# Side-chain swaps in a nanobody against an EthD family reductase

The target is an EthD family reductase from Actinomycetes: MYTIVILTRPMAGMGREDFLEHYRTTHYDLATKIPGLLYYQQAEVAHGAEGWGVGDEAFPTHVGLSTYTFASREDAEAGFASAEGVAVDADTGTFMDWPSVLFAPATVIQSFGSPV

The starting binder is a nanobody, numbered sequentially along its chain: QVQLVESGGGLVQAGASLRLSCAASGSISDGFILPMGWYRQAPGKQRELVAAIAYDSGSTNYADSVKGRFTISRDRAKNMVYLQMNSLKPEDTAVYYCNFRRYSSSGRYSSWGQGTQVTVSS

This is the structural model for those sequences.
């Protein structure tokens, strides 16, 4: 299993609410079409008392956390090379701040839990 | 940080072949490489994807209008991407752009070359 974890934040001039609305609607719909994608999760990063700091003292200031899981690194590359993957990447340019993206490709070591 | 230089464009007759080359300068081995690709833009039209190739796996994707006629390839050792264009048609006339995209620990980045003109006469 090969997993890509991505932390993102709004592009300049976009508020948190507008970012999350686009993220959970348009971006979600595009991302779930990527060929070979086995698991996809979106999460909102917690800030304030329950999470990371806010305002000028926040670090990191990221808002979205995405998980993309594929059977292999090769499958991930093929998925992002597809027409669907190109569309997802193009969509990131409409709402994400590209220079601040944190990207963590990883091999899954262990997993626990399943829906019961 | 990555500079892209396209070459191989020109004026040809319908049915001819051309091979476009894209040289990338700088390191492209860091981080997760999004597909390298060729785009084209005809006058008055939006830039469209022509072909894409995954850097490591070599997996390819083509626009329907070029399937069976165009072949994308890469040479990872030389940081080169190629577009072999066979059976060229007048509707293939456009400026062709190479694109490179990368996700790394320091963000997502892309580069475009300045383009190479392809003109196909009937």
């Amino acid at each position: 299993m090969y997993t890509i974890v991505i932390l993102t934040r709004p592009m300049a001039g976009m508020g948190r609410e507008d970012f999350l609305e686009h993220y959970r609607t348009t971006h979600y719909d595009l991302a779930t079409k990527i060929p070979g994608l086995l698991y996809y999760q979106q999460a909102e990063v917690a800030h304030g008392a329950e999470g990371w700091g806010v305002g000028d003292e926040a670090f990191p200031t990221h808002v979205g956390l995405s998980t993309y899981t594929f059977a292999s690194r090769e499958d991930a590359e093929a998925g992002f090379a597809s027409a669907e993957g190109v569309a997802v990447d193009a969509d990131t340019g409409t709402f994400m701040d590209w220079p601040s993206v944190l990207f963590a490709p990883a091999t899954v070591i262990q997993s626990f839990g399943s829906p019961v | 940080q990555v500079q892209l230089v396209e070459s191989g464009g020109g004026l040809v007759q319908a049915g001819a072949s051309l091979r476009l080359s894209c040289a990338a300068s700088g390191s492209i081995s860091d981080g997760f490489i999004l597909p390298m690709g060729w785009y084209r833009q005809a006058p008055g039209k939006q830039r469209e994807l022509v072909a894409a190739i995954a850097y490591d796996s070599g997996s390819t994707n083509y626009a329907d209008s070029v399937k069976g006629r165009f072949t994308i390839s890469r040479d990872r050792a030389k940081n080169m991407v190629y577009l072999q264009m066979n059976s060229l048609k007048p509707e293939d006339t456009a400026v062709y752009y190479c694109n490179f995209r990368r996700y790394s620990s320091s963000g997502r980045y892309s580069s475009w070359g300045q383009g190479t003109q392809v003109t196909v006469s009937s």

All structures and effects here come from computer prediction, and none has been confirmed by experiment.

## 1. S106L

Problem: What does S106L, in the binder's CDR3, do to the starting design?

Solution: Predicted affinity falls. The serine only grazes target P99 and V101, and with leucine the complex cannot be modelled reliably, so contacts offer no explanation. The starting design remains the reference, the best design so far, on which each mutant is built.

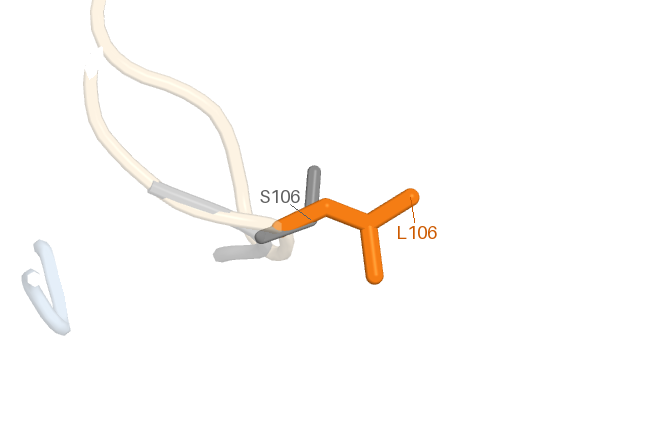
S106L has no target residue near enough to draw; close-ups show the old side chain in gray, the new in orange and target residues in blue. Here and below, any dashes link polar atoms that lie close in one sampled model; some don't hold up in repeat predictions, and the text doesn't count them.

## 2. S104R

Problem: How does the binder fare with S104R in CDR3?

Solution: This is a predicted gain, and the mutant becomes the reference. The serine brushes target V101 and F103, the arginine only F103. Elsewhere, binder S105 gains a backbone-to-backbone hydrogen bond with target F103, and binder F32 meets target Y2. The benefit may therefore be indirect, with CDR3 settling better against the target's strand.

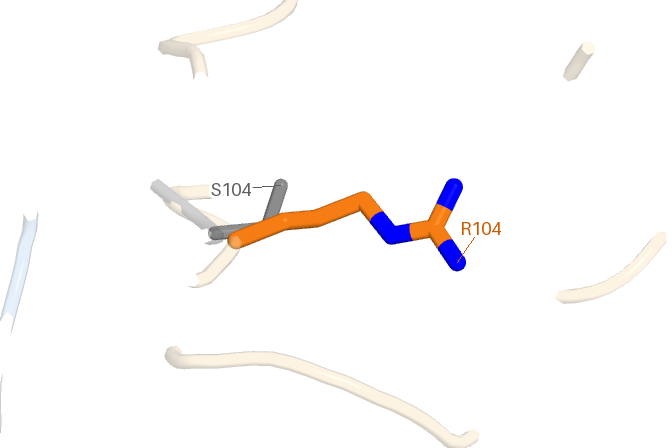
S104R is shown with no target residue close enough to draw.

## 3. R108Y

Problem: What follows from R108Y in CDR3?

Solution: Predicted affinity drops sharply, and no dependable pose emerges. The arginine forms a salt bridge with target D89 and lies against target W98, with which it also shares a backbone hydrogen bond. Tyrosine could offer packing but has no positive charge for D89, a plausible cause of the loss.

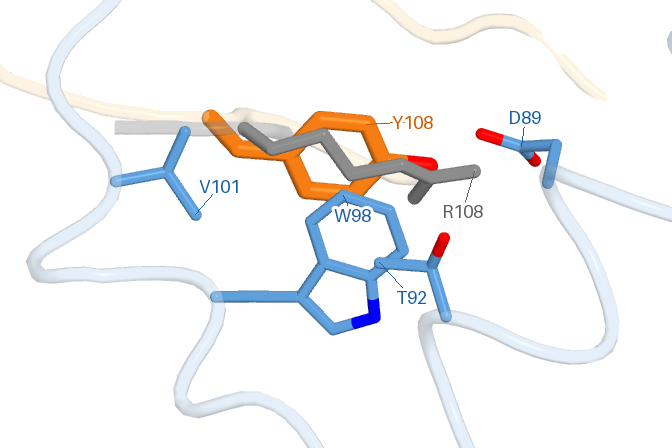
R108Y is shown with target D89, T92, W98 and V101.

## 4. Y103M

Problem: How does Y103M in CDR3 compare with the reference?

Solution: It brings a large predicted loss. The tyrosine rests against target V101 and F103, and methionine keeps these contacts while also reaching target I6. Touching more of the target is evidently not enough, and a flexible chain may be a poor substitute for a rigid ring with a polar tip.

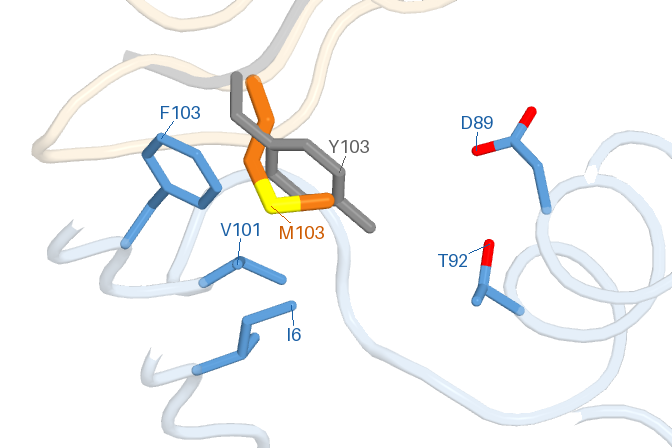
Y103M is shown with target I6, D89, T92, V101 and F103.

## 5. Y103F

Problem: What happens with Y103F, which removes the hydroxyl from the same binder residue?

Solution: Predicted affinity decreases steeply. The ring still meets target V101 and F103 and adds W98, while binder L34 and R101 gain packing. However, binder F32 leaves target Y2 and F80, and binder S105 loses its backbone bond to target F103. The hydroxyl may help position the surrounding loops.

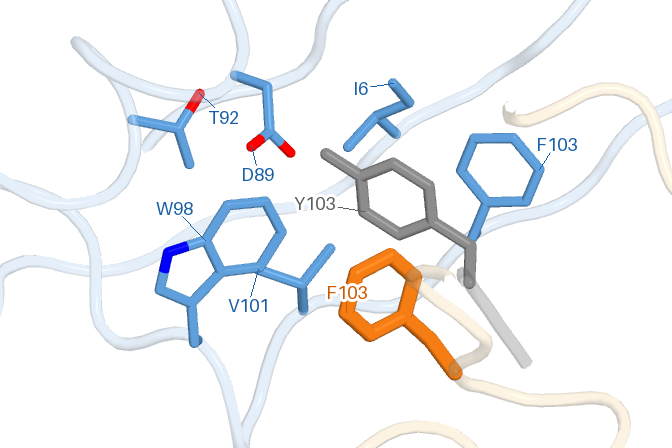
Y103F is shown with target I6, D89, T92, W98, V101 and F103.

## 6. Y103H

Problem: What is the effect of Y103H, which gives the binder a smaller, polar ring here?

Solution: The predicted loss is large. The model finds no convincing placement, so it is unclear whether the packing against target V101 and F103 survives. With methionine and phenylalanine also faring poorly, the site appears to need tyrosine's combination of ring, reach and hydroxyl.

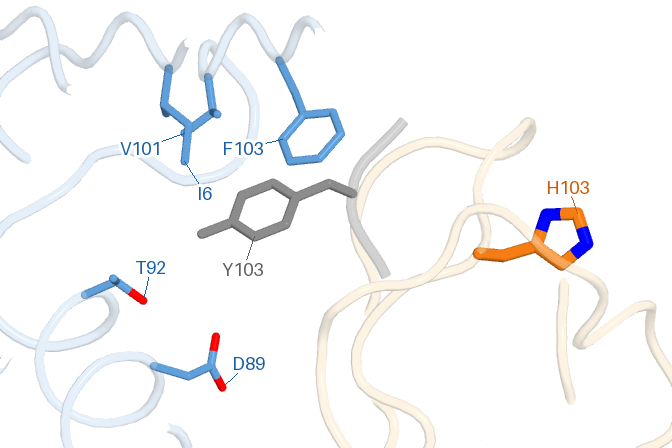
Y103H, laid onto the earlier design's pose, is shown with target I6, D89, T92, V101 and F103.

## 7. S57R+S110R

Problem: What comes of S57R+S110R, which adds arginines to CDR2 and CDR3?

Solution: Predicted affinity falls a long way. In the reference, binder S57 makes a backbone hydrogen bond to target E77, and binder S110 lightly touches target W98. Arginine might seem a natural partner for E77, but the mutant has no reliable pose, and neither swap can be singled out as the cause.

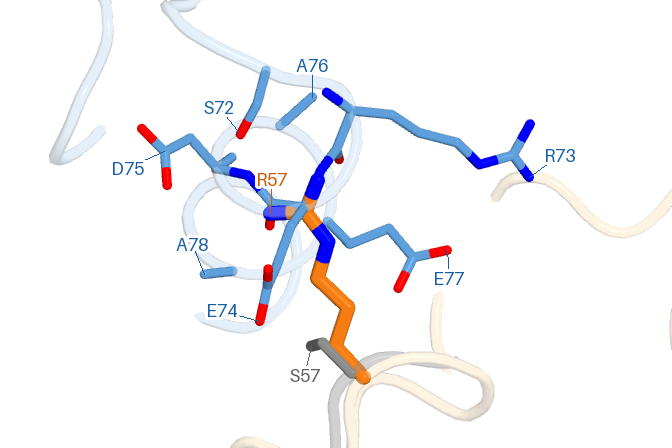
S57R, laid onto the earlier design's pose, is shown with target R73, E74, E77 and A78.

## 8. A54F

Problem: How does the binder respond to A54F in CDR2?

Solution: A large predicted loss results. Alanine sits against E77 on a target helix, and phenylalanine extends the contact to target A81. Meanwhile, binder S57 loses its backbone bond to E77, and binder F32 parts from target Y2 and I4. The ring probably takes up too much room and displaces its neighbours.

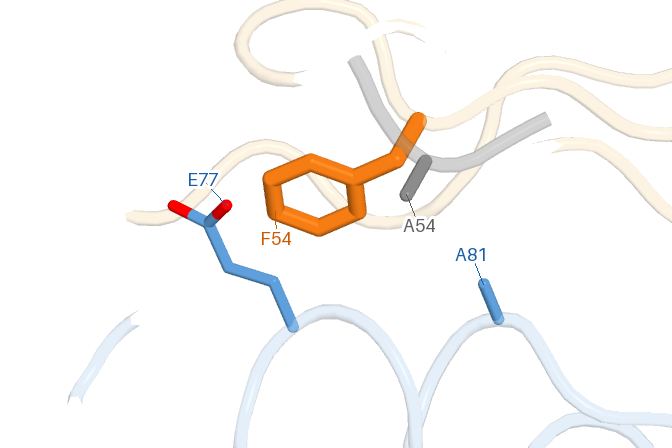
A54F is shown with target E77 and A81.

## 9. S57Y+Y103S

Problem: What does S57Y+Y103S do, adding a tyrosine to CDR2 and removing one from CDR3?

Solution: Predicted affinity decreases greatly. The original residues provide a backbone bond to target E77 and packing against target V101 and F103, whereas the mutant cannot be placed with confidence. Earlier swaps of binder Y103 make its removal a likely contributor, though this pair does not separate the effects.

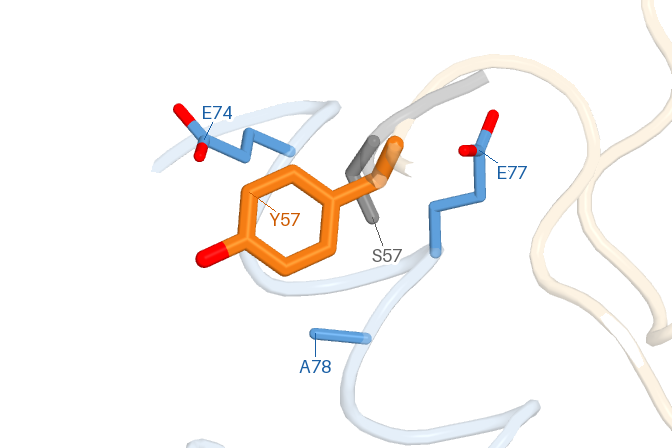
S57Y is shown with target E74, E77 and A78.

## 10. P35I

Problem: What changes with P35I in CDR1?

Solution: Predicted affinity rises substantially, and this mutant becomes the reference. Like proline, isoleucine lies against target F80 and A81. Around it, binder F32 trades target Y2 and F80 for P105 and a backbone hydrogen bond to R73. Binder I33 gains target A76, while binder L34 leaves F80. Isoleucine suits this nonpolar patch, and releasing proline's backbone constraint may let CDR1 fit better.

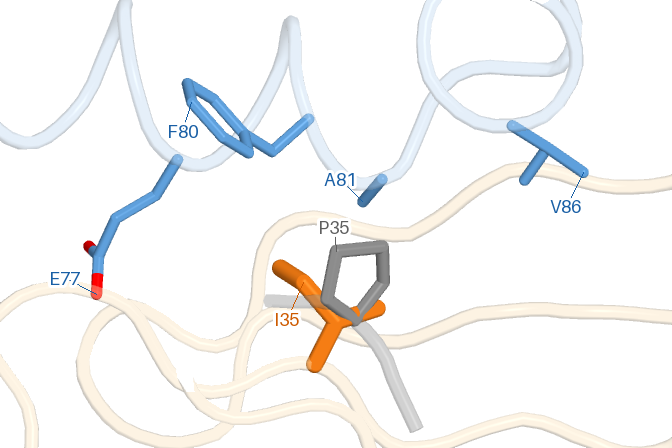
P35I is shown with target E77, F80, A81 and V86.

## 11. G107V

Problem: What does G107V in CDR3 do?

Solution: It produces a large predicted loss. Glycine's backbone hydrogen-bonds to that of target V101, while valine only skims target V101 and F103. New contacts from binder I35, D56 and S57 to target E77 do not compensate. A side chain here may obstruct the close approach or backbone shape that glycine allows.

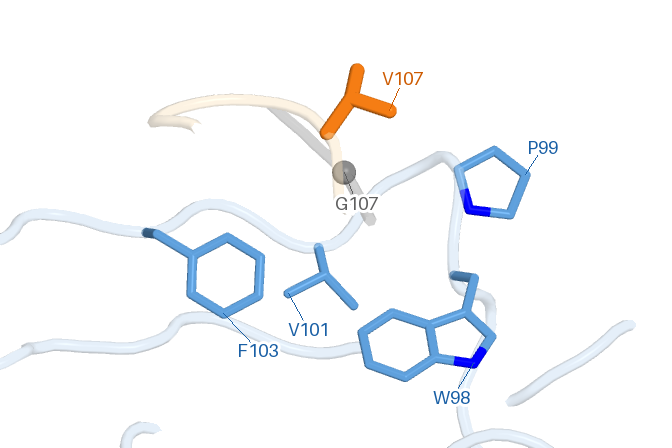
G107V is shown with target W98, P99, V101 and F103.

## 12. R101V

Problem: How does R101V in CDR3 affect the design?

Solution: Predicted affinity is essentially unchanged, and the reference stays. Arginine makes a salt bridge with target D89 and a hydrogen bond to the backbone of target F80, whereas valine has no lasting contact. Binder A52 also leaves target A81, and binder G107 loses its bond to target V101. New hydrogen bonds, from binder D56 and S57 to target E77 and from binder N61 to target A81, may offset these losses.

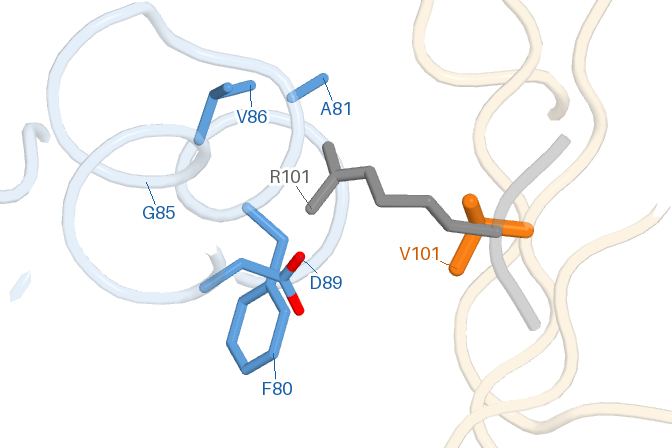
R101V is shown with target F80, A81, G85, V86 and D89.

## 13. G107R

Problem: What happens when G107R puts a long, charged side chain at this CDR3 position?

Solution: Predicted affinity decreases. The backbone bond to target V101 disappears, and arginine makes only glancing contact with target P99, V101 and F103. Binder S57 gains a backbone bond to target E77, and binder R108 meets target F103. The loss is smaller than with valine, but again suggests little tolerance for a side chain.

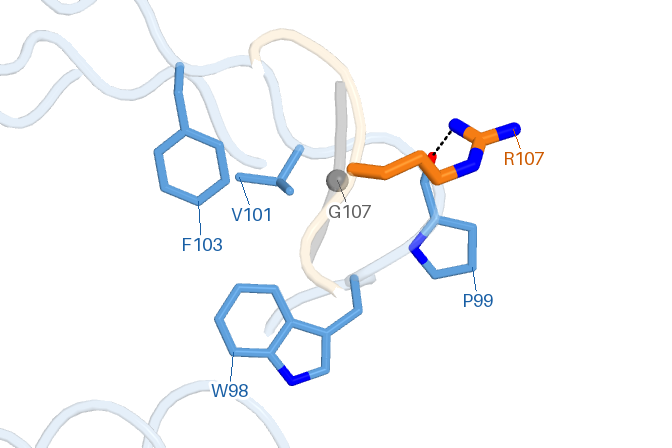
G107R is shown with target W98, P99, V101 and F103.

## 14. L34I+S106L

Problem: What is the result of L34I+S106L, in CDR1 and CDR3?

Solution: Predicted affinity increases, making this mutant the reference. Binder position 34 has no persistent target contact before or after. Binder S106 grazes target P99, V101 and L102, whereas leucine settles against S100 and L102. Binder D56 gains packing with target R73, and binder S57 a backbone bond to target E77.

The new nonpolar contact may help, but neither swap can take the credit alone. S106L was a predicted loss in the starting design, so its effect may depend on the accompanying swaps.

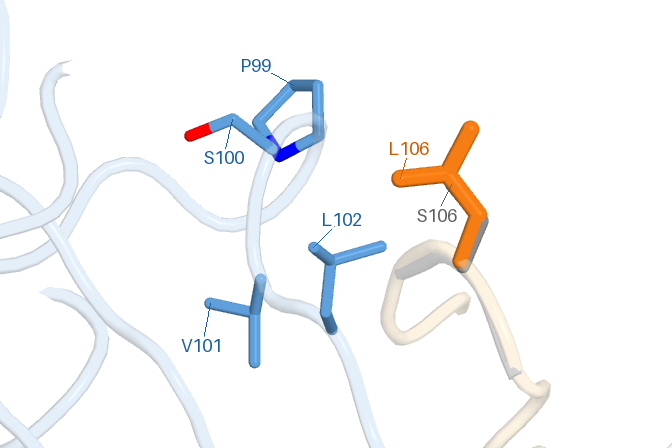
S106L is shown with target P99, S100, V101 and L102.

## 15. G107F

Problem: How does the binder fare with G107F in CDR3?

Solution: Predicted affinity falls heavily. Phenylalanine lies against target P99, but the backbone bond to target V101 is gone. Binder L106 loses target S100 and binder D56 its packing with target R73, although binder L49 gains target A83. Since the R101V mutant loses the same bond without a predicted penalty, crowding or altered loop shape probably matters too.

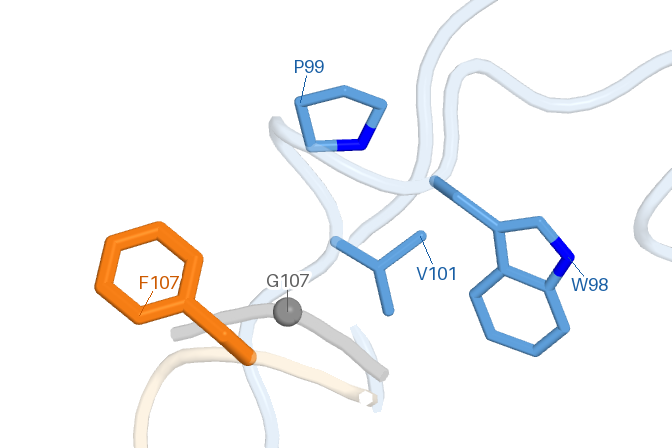
G107F is shown with target W98, P99 and V101.

## 16. S57W

Problem: What does S57W in CDR2 bring?

Solution: The outcome is a predicted loss. Serine touches target E74 and hydrogen-bonds to target E77 through both backbone and side chain. Tryptophan spreads across target R73, E74 and E77 but keeps only the backbone bond. Binder D56 exchanges its packing with R73 for a backbone bond to E77. This charged surface seems to favor a small hydroxyl over broad aromatic contact.

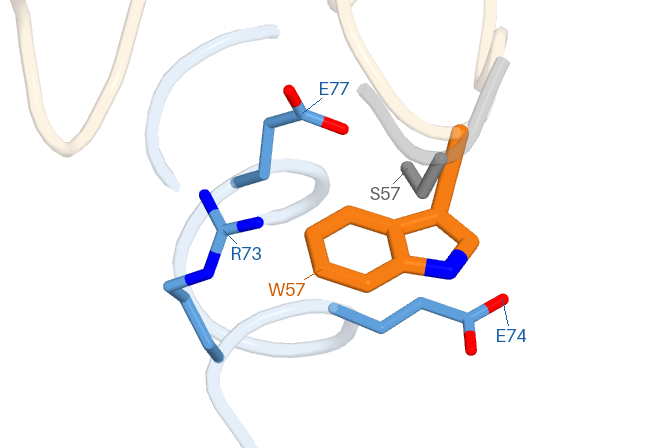
S57W is shown with target R73, E74 and E77.

## 17. Y103A

Problem: What follows when Y103A shortens this CDR3 side chain to a methyl group?

Solution: The predicted loss is large. In the current reference, tyrosine lies against target F80 and F103 and hydrogen-bonds to target D89. Alanine retains only F80. Binder R104 picks up target I6, H27 and F80, while binder F32 loses target I4 and P105 and binder D56 its packing with target R73. Tyrosine's combined packing and hydrogen bonding may explain why it is so hard to replace.

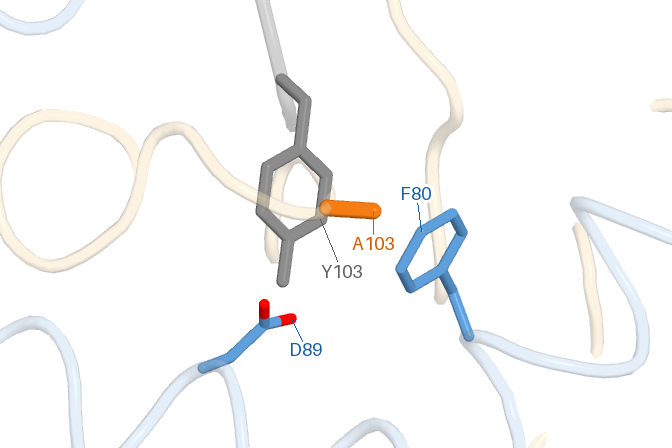
Y103A is shown with target F80 and D89, with the old binder laid onto the new pose.

## 18. S57N+S105D

Problem: What is the effect of S57N+S105D, in CDR2 and CDR3?

Solution: Predicted affinity decreases sharply, and the binder adopts a different pose. Binder position 57 gives up target E74 and E77 for a hydrogen bond to the backbone of target A81. Binder position 105 loses its backbone bond to target F103 and has no stable contact left. Either swap, or both, could cause the shift.

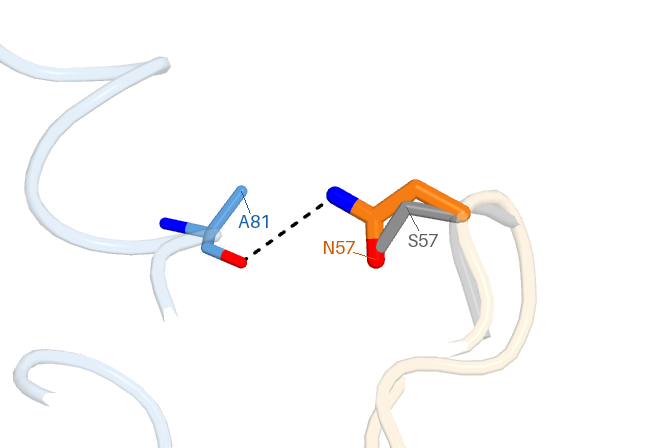
S57N is shown with target A81, with the old binder laid onto the new pose.

## The resulting design

The best design carries L34I+P35I+S104R+S106L, with a confidently modelled interface and a large predicted gain over the start: QVQLVESGGGLVQAGASLRLSCAASGSISDGFIIIMGWYRQAPGKQRELVAAIAYDSGSTNYADSVKGRFTISRDRAKNMVYLQMNSLKPEDTAVYYCNFRRYRSLGRYSSWGQGTQVTVSS

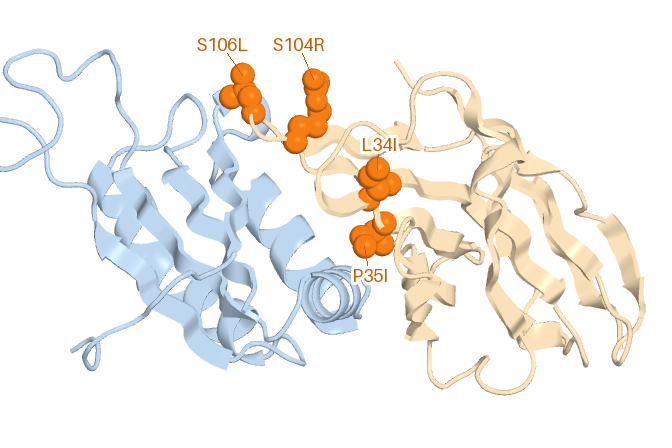
The final complex has the target in pale blue, the binder in pale orange and the side chains that differ from the start as orange spheres.

## What this target wants

The predictions favor nonpolar side chains in CDR1. Binder I35 covers target F80 and A81, binder I33 lies along the same helix, and binder F32 reaches target I4, F103 and P105. Framework residues Y39 and L49 of the binder meet target V86.

In CDR2, they favor compact residues against the helix bearing target R73, E74 and E77. Binder A54 fits closely, S57 supplies hydrogen bonds, and D56 pairs with target R73.

In CDR3, they favor tyrosine at binder position 103 and arginine at 108, both engaging target D89 and nearby aromatic residues, while the salt bridge from binder R101 appears dispensable. Binder S105 and G107 pair with the backbone of target F103 and V101. Arginine at binder position 104 seems to help indirectly, and leucine at 106 is favored only alongside the other retained swaps.

The predictions argue against bulky rings at binder positions 54 and 57, any side chain at 107, and replacing binder Y103 or R108. Extra contacts count for little when they disturb the fit of the surrounding loops.